Scientist: The target is a bacterial transporter, possibly just one domain of it: MNSQANNPLHGVTLEKMLVALVDYYGWIGLGNLIRINCFNKDPSIKSSLKFLRKTPWARMQVEQLYLDSVNKPNFVQPNQVSGS

The starting nanobody, numbered sequentially along its chain, is: QVQLVESGGGLVQAGDSLRLSCAASGRTIKGYDMGWFRQALGKEREFVAVIFRLLGLTYYTDSVKGRFTISRDNAKNTVYLQMNSLKPEDTAVYYCARESDGFTDNVEGPSEYDYWGQGTQVTVSS

Every structure and binding outcome here is computed, not measured.

The first variant is F52W/F103Y. Phe52 in CDR2 rests against target Trp57 and Gln61, and Phe103 in CDR3 against target Arg35, Ile36, Asn37 and Asn40. Which direction does predicted affinity move?

Colleague: Sharply downward. The new tryptophan keeps both partners and hydrogen-bonds to Gln61. Tyr103 hydrogen-bonds to Asn40 but loses Ile36 and Asn37. The added bonds may not repay a poorer fit, though neither mutation can be blamed alone.

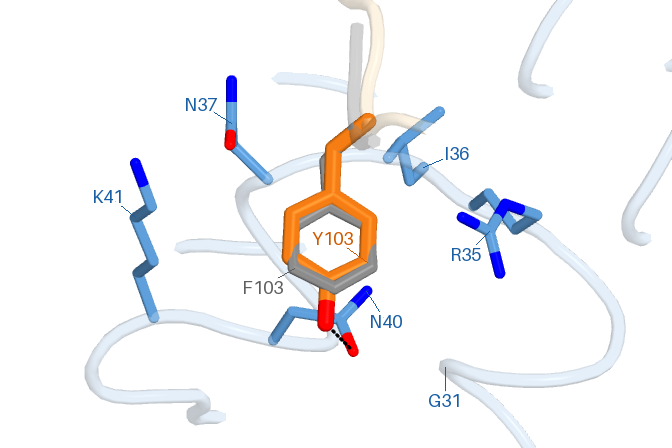
F103Y near target Arg35, Ile36, Asn37 and Asn40, with the old side chain gray, the new one orange and target residues blue. Here and below, any dashes link polar atoms that lie close in one sampled model; the text counts only contacts that most of the models share.

Scientist: Leu57 in CDR2 lies against target Gln61 and Gln64. Is predicted binding tighter or looser after L57N?

Colleague: Looser. Asparagine touches only Gln64. Leucine probably covers this helix surface better than a polar side chain that finds no hydrogen bond.

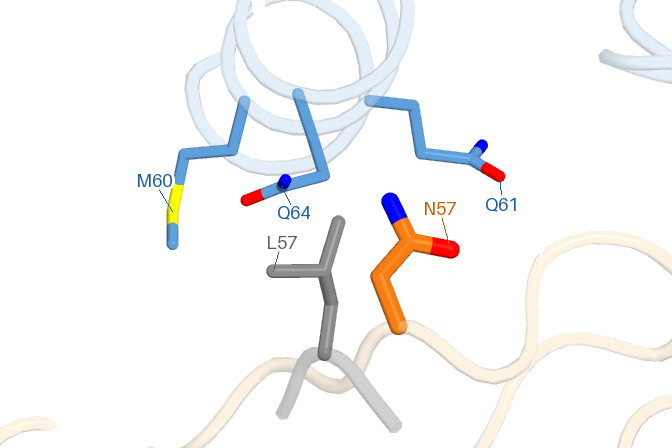
L57N beside target Met60, Gln61 and Gln64.

Scientist: L54H/L57F/T58N/Y59A is all in CDR2. Leu54 contacts target Ile34, Leu57 the two glutamines, and Tyr59 target Trp57, while Thr58 grazes target Met60. Is it predicted to bind more tightly than the template, our best design so far?

Colleague: No, far less tightly. His54 meets target Leu33 and hydrogen-bonds to the target's Asn32 backbone, and Phe57 lies on Met60 and Gln61. Asn58 has no steady partner, and Ala59 hardly reaches the tryptophan. Losing that aromatic packing is one plausible cost among four changes.

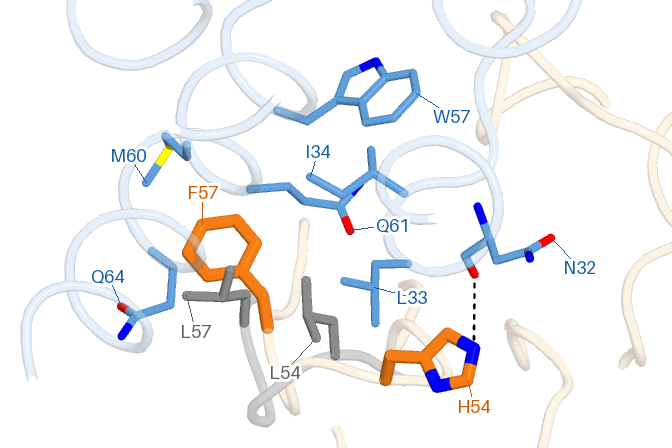
L57F and L54H near target Asn32, Leu33, Ile34, Met60 and Gln61.

Scientist: Leu55 in CDR2 sits against target Asp68. Which way does computed affinity go with L55N?

Colleague: Upward, so this becomes the template. Asn55 hydrogen-bonds to Asp68, and an amide likely suits a carboxylate better than a hydrocarbon does. Other contacts shift too: binder Leu54 gains target Gln61 and Leu65, and binder Leu57 trades Gln64 for Met60, while two hydrogen bonds to the target backbone disappear.

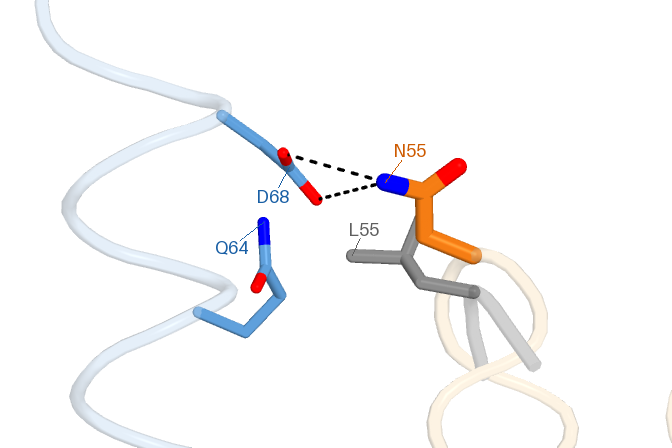
L55N beside target Gln64 and Asp68.

Scientist: N55L/L57P/F103A/G109R replaces that hydrogen-bonding asparagine, the leucine on target Met60 and Gln61, the phenylalanine spanning target Gly31 and Arg35 through Asn37 plus Asn40, and a CDR3 glycine with no steady contact. Tighter or looser in the prediction?

Colleague: Neither, really, so the template stays. Leu55 touches target Gln64, Leu65 and Asp68, Pro57 touches Gln64, and Arg109 finds nothing. Ala103 keeps all the ring's partners except Gly31, suggesting the ring is dispensable. New hydrogen bonds from binder Arg53 to the target backbone may offset losses.

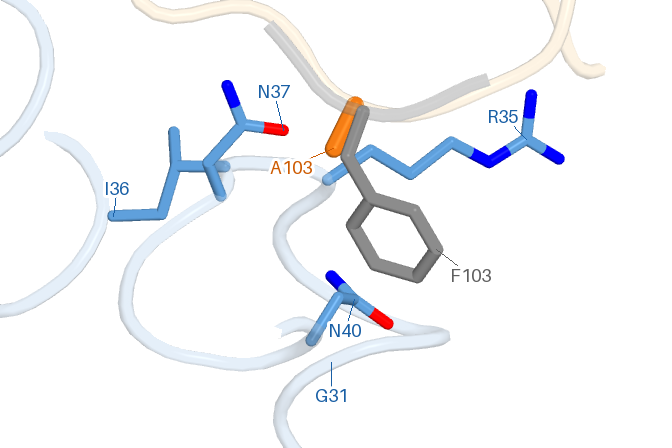
F103A near target Gly31, Arg35, Ile36, Asn37 and Asn40.

Scientist: Leu54 now contacts target Ile34, Gln61 and Leu65. Is the L54T variant expected to bind more tightly than the template?

Colleague: No, less tightly. Threonine merely brushes target Leu33. It is probably too short to fill this largely hydrophobic spot.

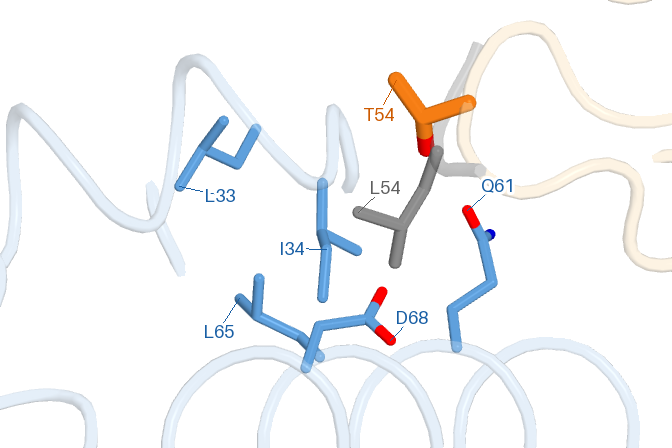
L54T near target Leu33, Ile34, Gln61 and Leu65.

Scientist: Arg53 in CDR2 lies against target Arg35 despite their like charges, and Asp101 in CDR3 has a backbone hydrogen bond with that same residue. Where does modelled affinity go with R53N/D101Y?

Colleague: Downward. Asn53 has no steady contact, and Tyr101 scarcely reaches Arg35. Any relief from repulsion seems outweighed by lost contacts, or by removing an acid near that arginine.

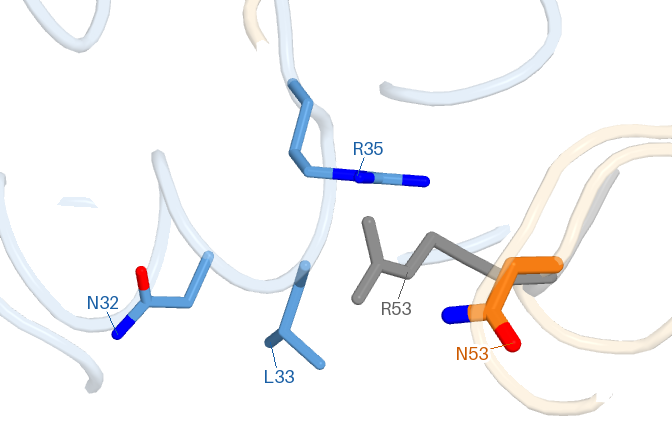
R53N near target Asn32, Leu33 and Arg35.

Scientist: F52Q/G102Q changes the ring on target Trp57 and Gln61, and a CDR3 glycine grazing target Arg35. Tighter or looser predicted binding?

Colleague: Much looser. The binder cannot be placed reliably, so there are no new contacts to read. Losing aromatic packing is a possible cause.

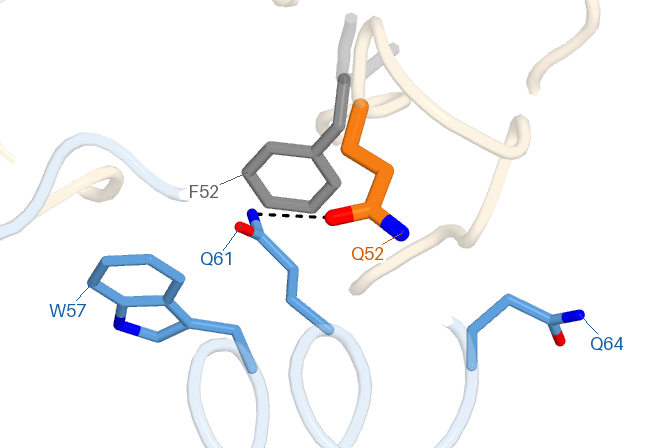
F52Q near target Trp57, Gln61 and Gln64.

Scientist: In R53S/N55L/D101E/F103A, Arg53 and Asp101 contact target Arg35, Asn55 bonds to target Asp68, and Phe103 covers the stretch around target Ile36. Is it predicted to bind more tightly than the template?

Colleague: No, far less tightly, and its position is uncertain. N55L and F103A were tolerated in another combination, so suspicion falls on 53 and 101, though the context differs.

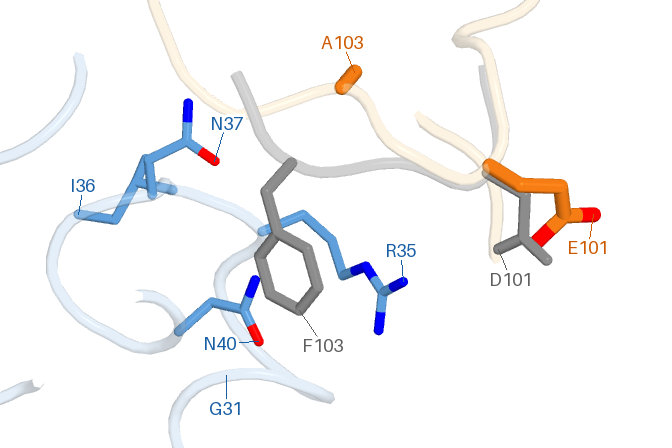
F103A and D101E, laid onto the template's pose, near target Arg35, Ile36, Asn37 and Asn40.

Scientist: F52W/D105N alters the ring on target Trp57 and Gln61, and a CDR3 aspartate that hydrogen-bonds to target Asn37. Which direction for computed affinity?

Colleague: Steeply downward. Trp52 keeps its partners, and Asn105 touches Asn37 and target Phe51 without the hydrogen bond. Binder Leu54 is displaced from its contacts onto target Leu33. Both F52W variants fare badly, hinting that the larger ring disturbs the fit.

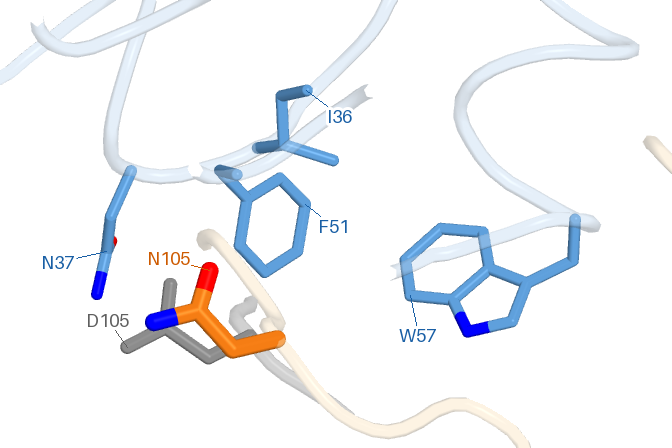
D105N near target Ile36, Asn37, Phe51 and Trp57.

Scientist: L54Y/F103P/D105R/G109A replaces the leucine on target Ile34, Gln61 and Leu65, the ring over the Ile36 stretch, the aspartate bonded to Asn37, and the contact-free glycine. Tighter or looser, as modelled?

Colleague: Tighter, and all four carry forward. Tyr54 lies on target Gln64 and Leu65 and hydrogen-bonds to Asp68, while binder Arg53 regains its bond to the target's Asn32 backbone. Pro103 contacts target Ile36, Asn37 and Asn40, Arg105 rests on Asn37, and Ala109 stays clear. Tyrosine's reach and hydroxyl may help, and proline may stiffen CDR3, but the credit cannot be divided.

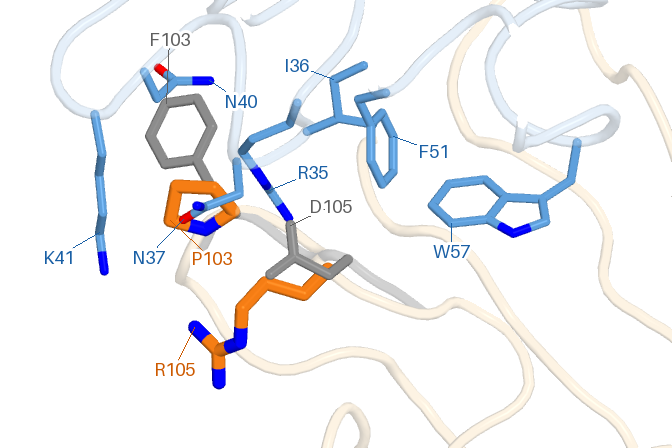
F103P and D105R near target Arg35, Ile36, Asn37, Asn40 and Lys41.

Scientist: Thr58 only skims target Met60. Is the T58V variant predicted to bind more tightly than the new template?

Colleague: No, about as tightly, and it isn't kept. Valine has a similar shape and skims Met60 too, so the hydroxyl seems unimportant.

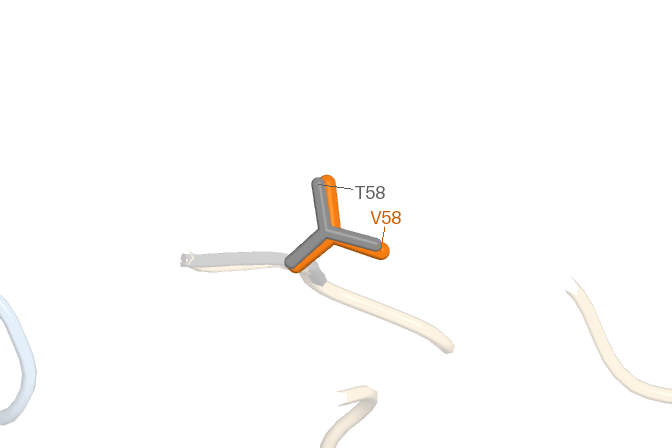
T58V, with no target residue close enough to be drawn.

Scientist: In CDR3, Ser100 brushes target Arg35. Thr104 pairs its backbone with those of target Arg35 and Asn37, and touches target Trp57. Which way does expected affinity move with S100R/T104N?

Colleague: Downward. Asn104 preserves those interactions, and Arg100 has no steady partner. The contacts don't explain the drop, though extra positive charge near Arg35 might contribute.

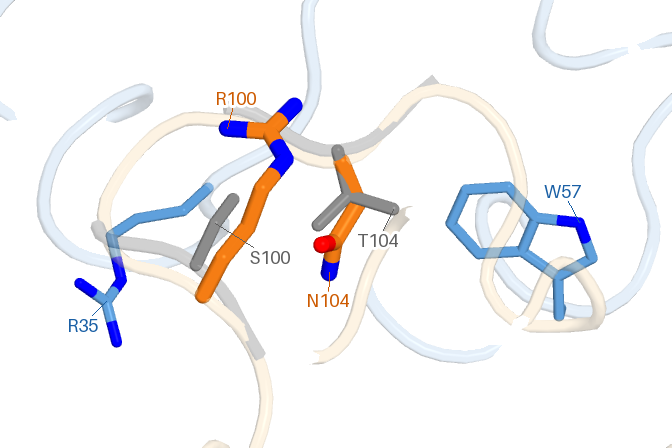
T104N and S100R near target Arg35 and Trp57.

Scientist: Asp101 now only grazes target Arg35, and Asn106 in CDR3 grazes target Trp57. Tighter or looser predicted binding after D101I/N106I?

Colleague: Much looser. Ile101 makes a backbone hydrogen bond with Arg35, Ile106 still grazes Trp57, and binder Tyr59 loses target Met60. That hardly accounts for such a fall. Perhaps these polar residues support the loop's shape.

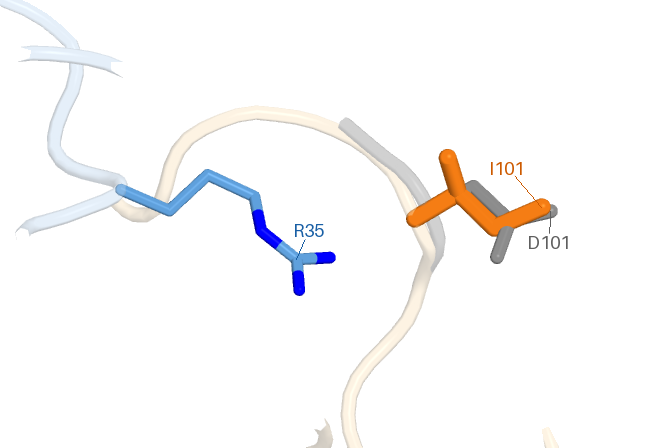
D101I beside target Arg35.

Scientist: F52R changes only the ring on target Trp57 and Gln61. Is it computed to bind more tightly than the template?

Colleague: No, far less tightly, with no dependable pose. This isolates position 52, where a flexible, charged side chain apparently cannot replace phenylalanine's compact, nonpolar face.

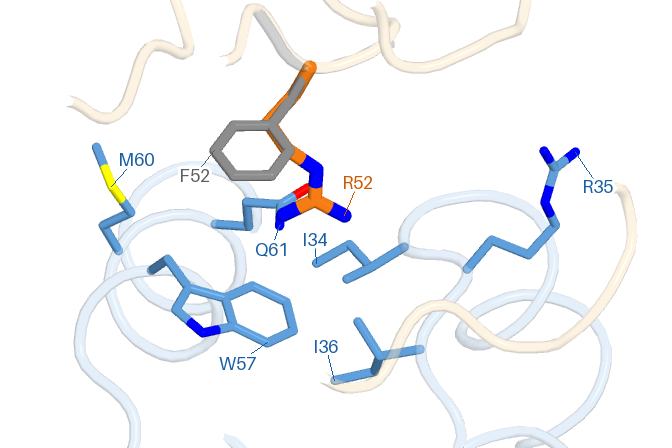
F52R, laid onto the template's pose, near target Arg35, Trp57, Met60 and Gln61.

Scientist: F52L/L57V/E99L/D101S changes that ring, the leucine on target Met60, Gln61 and Gln64, and two CDR3 acids: Glu99, salt-bridged to target Arg35, and Asp101, which grazes it. Which direction for predicted affinity?

Colleague: Far downward. Val57 and Ser101 keep their predecessors' contacts, but Leu52 loses target Trp57 and Leu99 loses the salt bridge. Either loss could matter.

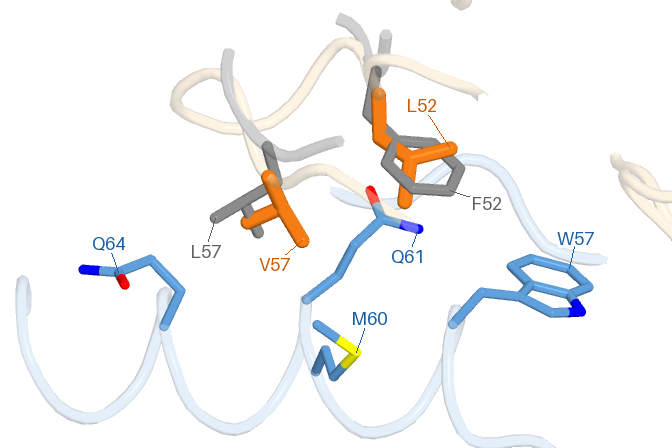
L57V and F52L near target Trp57, Met60, Gln61 and Gln64.

Scientist: Gly56 in CDR2 has no steady target contact, and Gly102 just brushes target Arg35. Tighter or looser modelled binding after G56N/G102R?

Colleague: Tighter, so both join the template. Asn56 still has no steady partner and Arg102 only brushes Arg35, leaving the gain unexplained by contacts. Replacing glycines might restrain the loops.

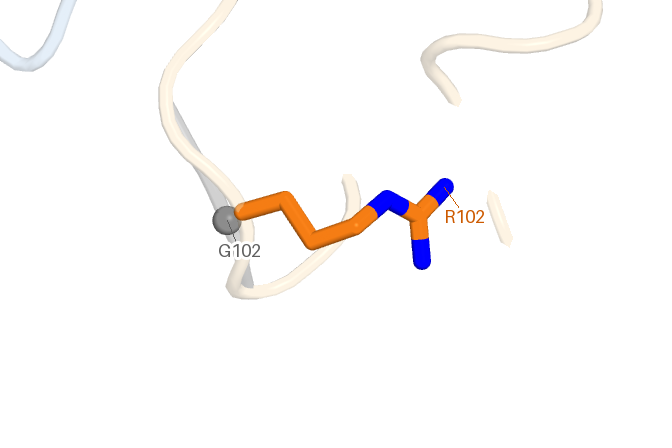
G102R, with no target residue close enough to be drawn.

Scientist: For R53W/L57W/Y59S/N106I, Arg53 bonds to the target's Asn32 backbone, Leu57 covers target Met60, Gln61 and Gln64, Tyr59 lies on target Trp57 and Met60, and Asn106 grazes that tryptophan. Is it expected to bind more tightly than the template?

Colleague: No, far less tightly, and no trustworthy pose emerges. Two bulky tryptophans could crowd the interface while serine removes packing, but that is conjecture.

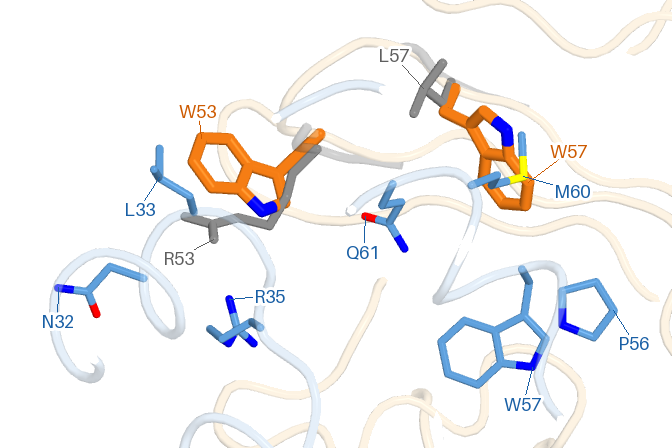
R53W and L57W, laid onto the template's pose, near target Asn32, Arg35, Trp57, Met60 and Gln61.

Scientist: F52L/R53Y replaces the ring on target Trp57 and Gln61, and the arginine bonded to the target's Asn32 backbone. Which way does predicted affinity move?

Colleague: Sharply downward, again without a reliable placement. Losing ring packing and a hydrogen bond together may unseat CDR2.

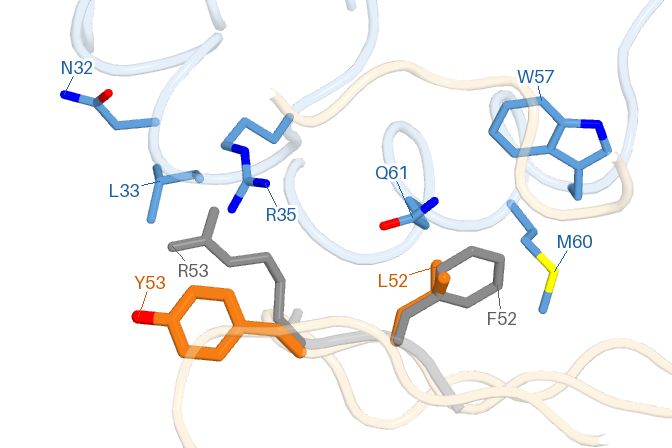
F52L and R53Y, laid onto the template's pose, near target Asn32, Arg35, Trp57 and Gln61.

Scientist: Which design is best overall?

Colleague: The one carrying L54Y/L55N/G56N/G102R/F103P/D105R/G109A. It has a confidently modelled interface and is predicted to bind far better than the start. Its sequence is: QVQLVESGGGLVQAGDSLRLSCAASGRTIKGYDMGWFRQALGKEREFVAVIFRYNNLTYYTDSVKGRFTISRDNAKNTVYLQMNSLKPEDTAVYYCARESDRPTRNVEAPSEYDYWGQGTQVTVSS

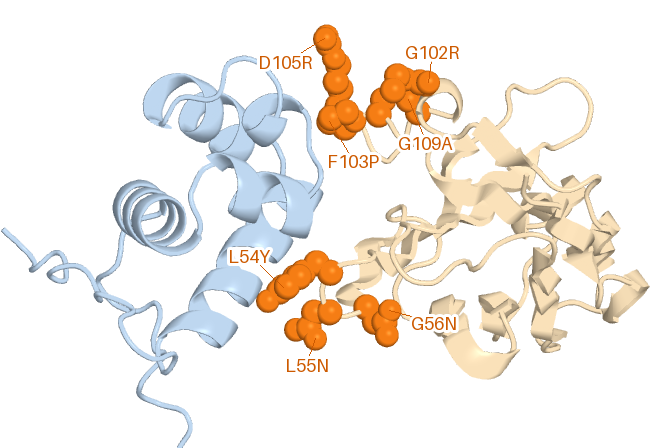
The final complex, with the target pale blue, the binder pale orange and the side chains that differ from the start as orange spheres.

Scientist: What does this target want from a binder?

Colleague: The predictions favor nonpolar cover for the target helix running from Trp57 to Gln64, supplied by binder Phe52, Leu57, Tyr59 and Val107. Target Asp68 suits hydrogen-bond donors: Asn55 helps on its own, and Tyr54 arrives in a favorable combination.

Around target Arg35 to Asn40, the favored CDR3 has an acid at 99 for the salt bridge, backbone pairing at 104, and a residue at 103 that can be as compact as proline. Binder Arg53 and Asp101 look worth keeping, although they are only ever changed alongside other residues.

The predictions argue against shortening position 54 to threonine, putting asparagine at 57, or stripping the ring from 59, though that last change is never isolated. Above all, they favor leaving Phe52 alone, since every variant that replaces it is predicted to bind far worse.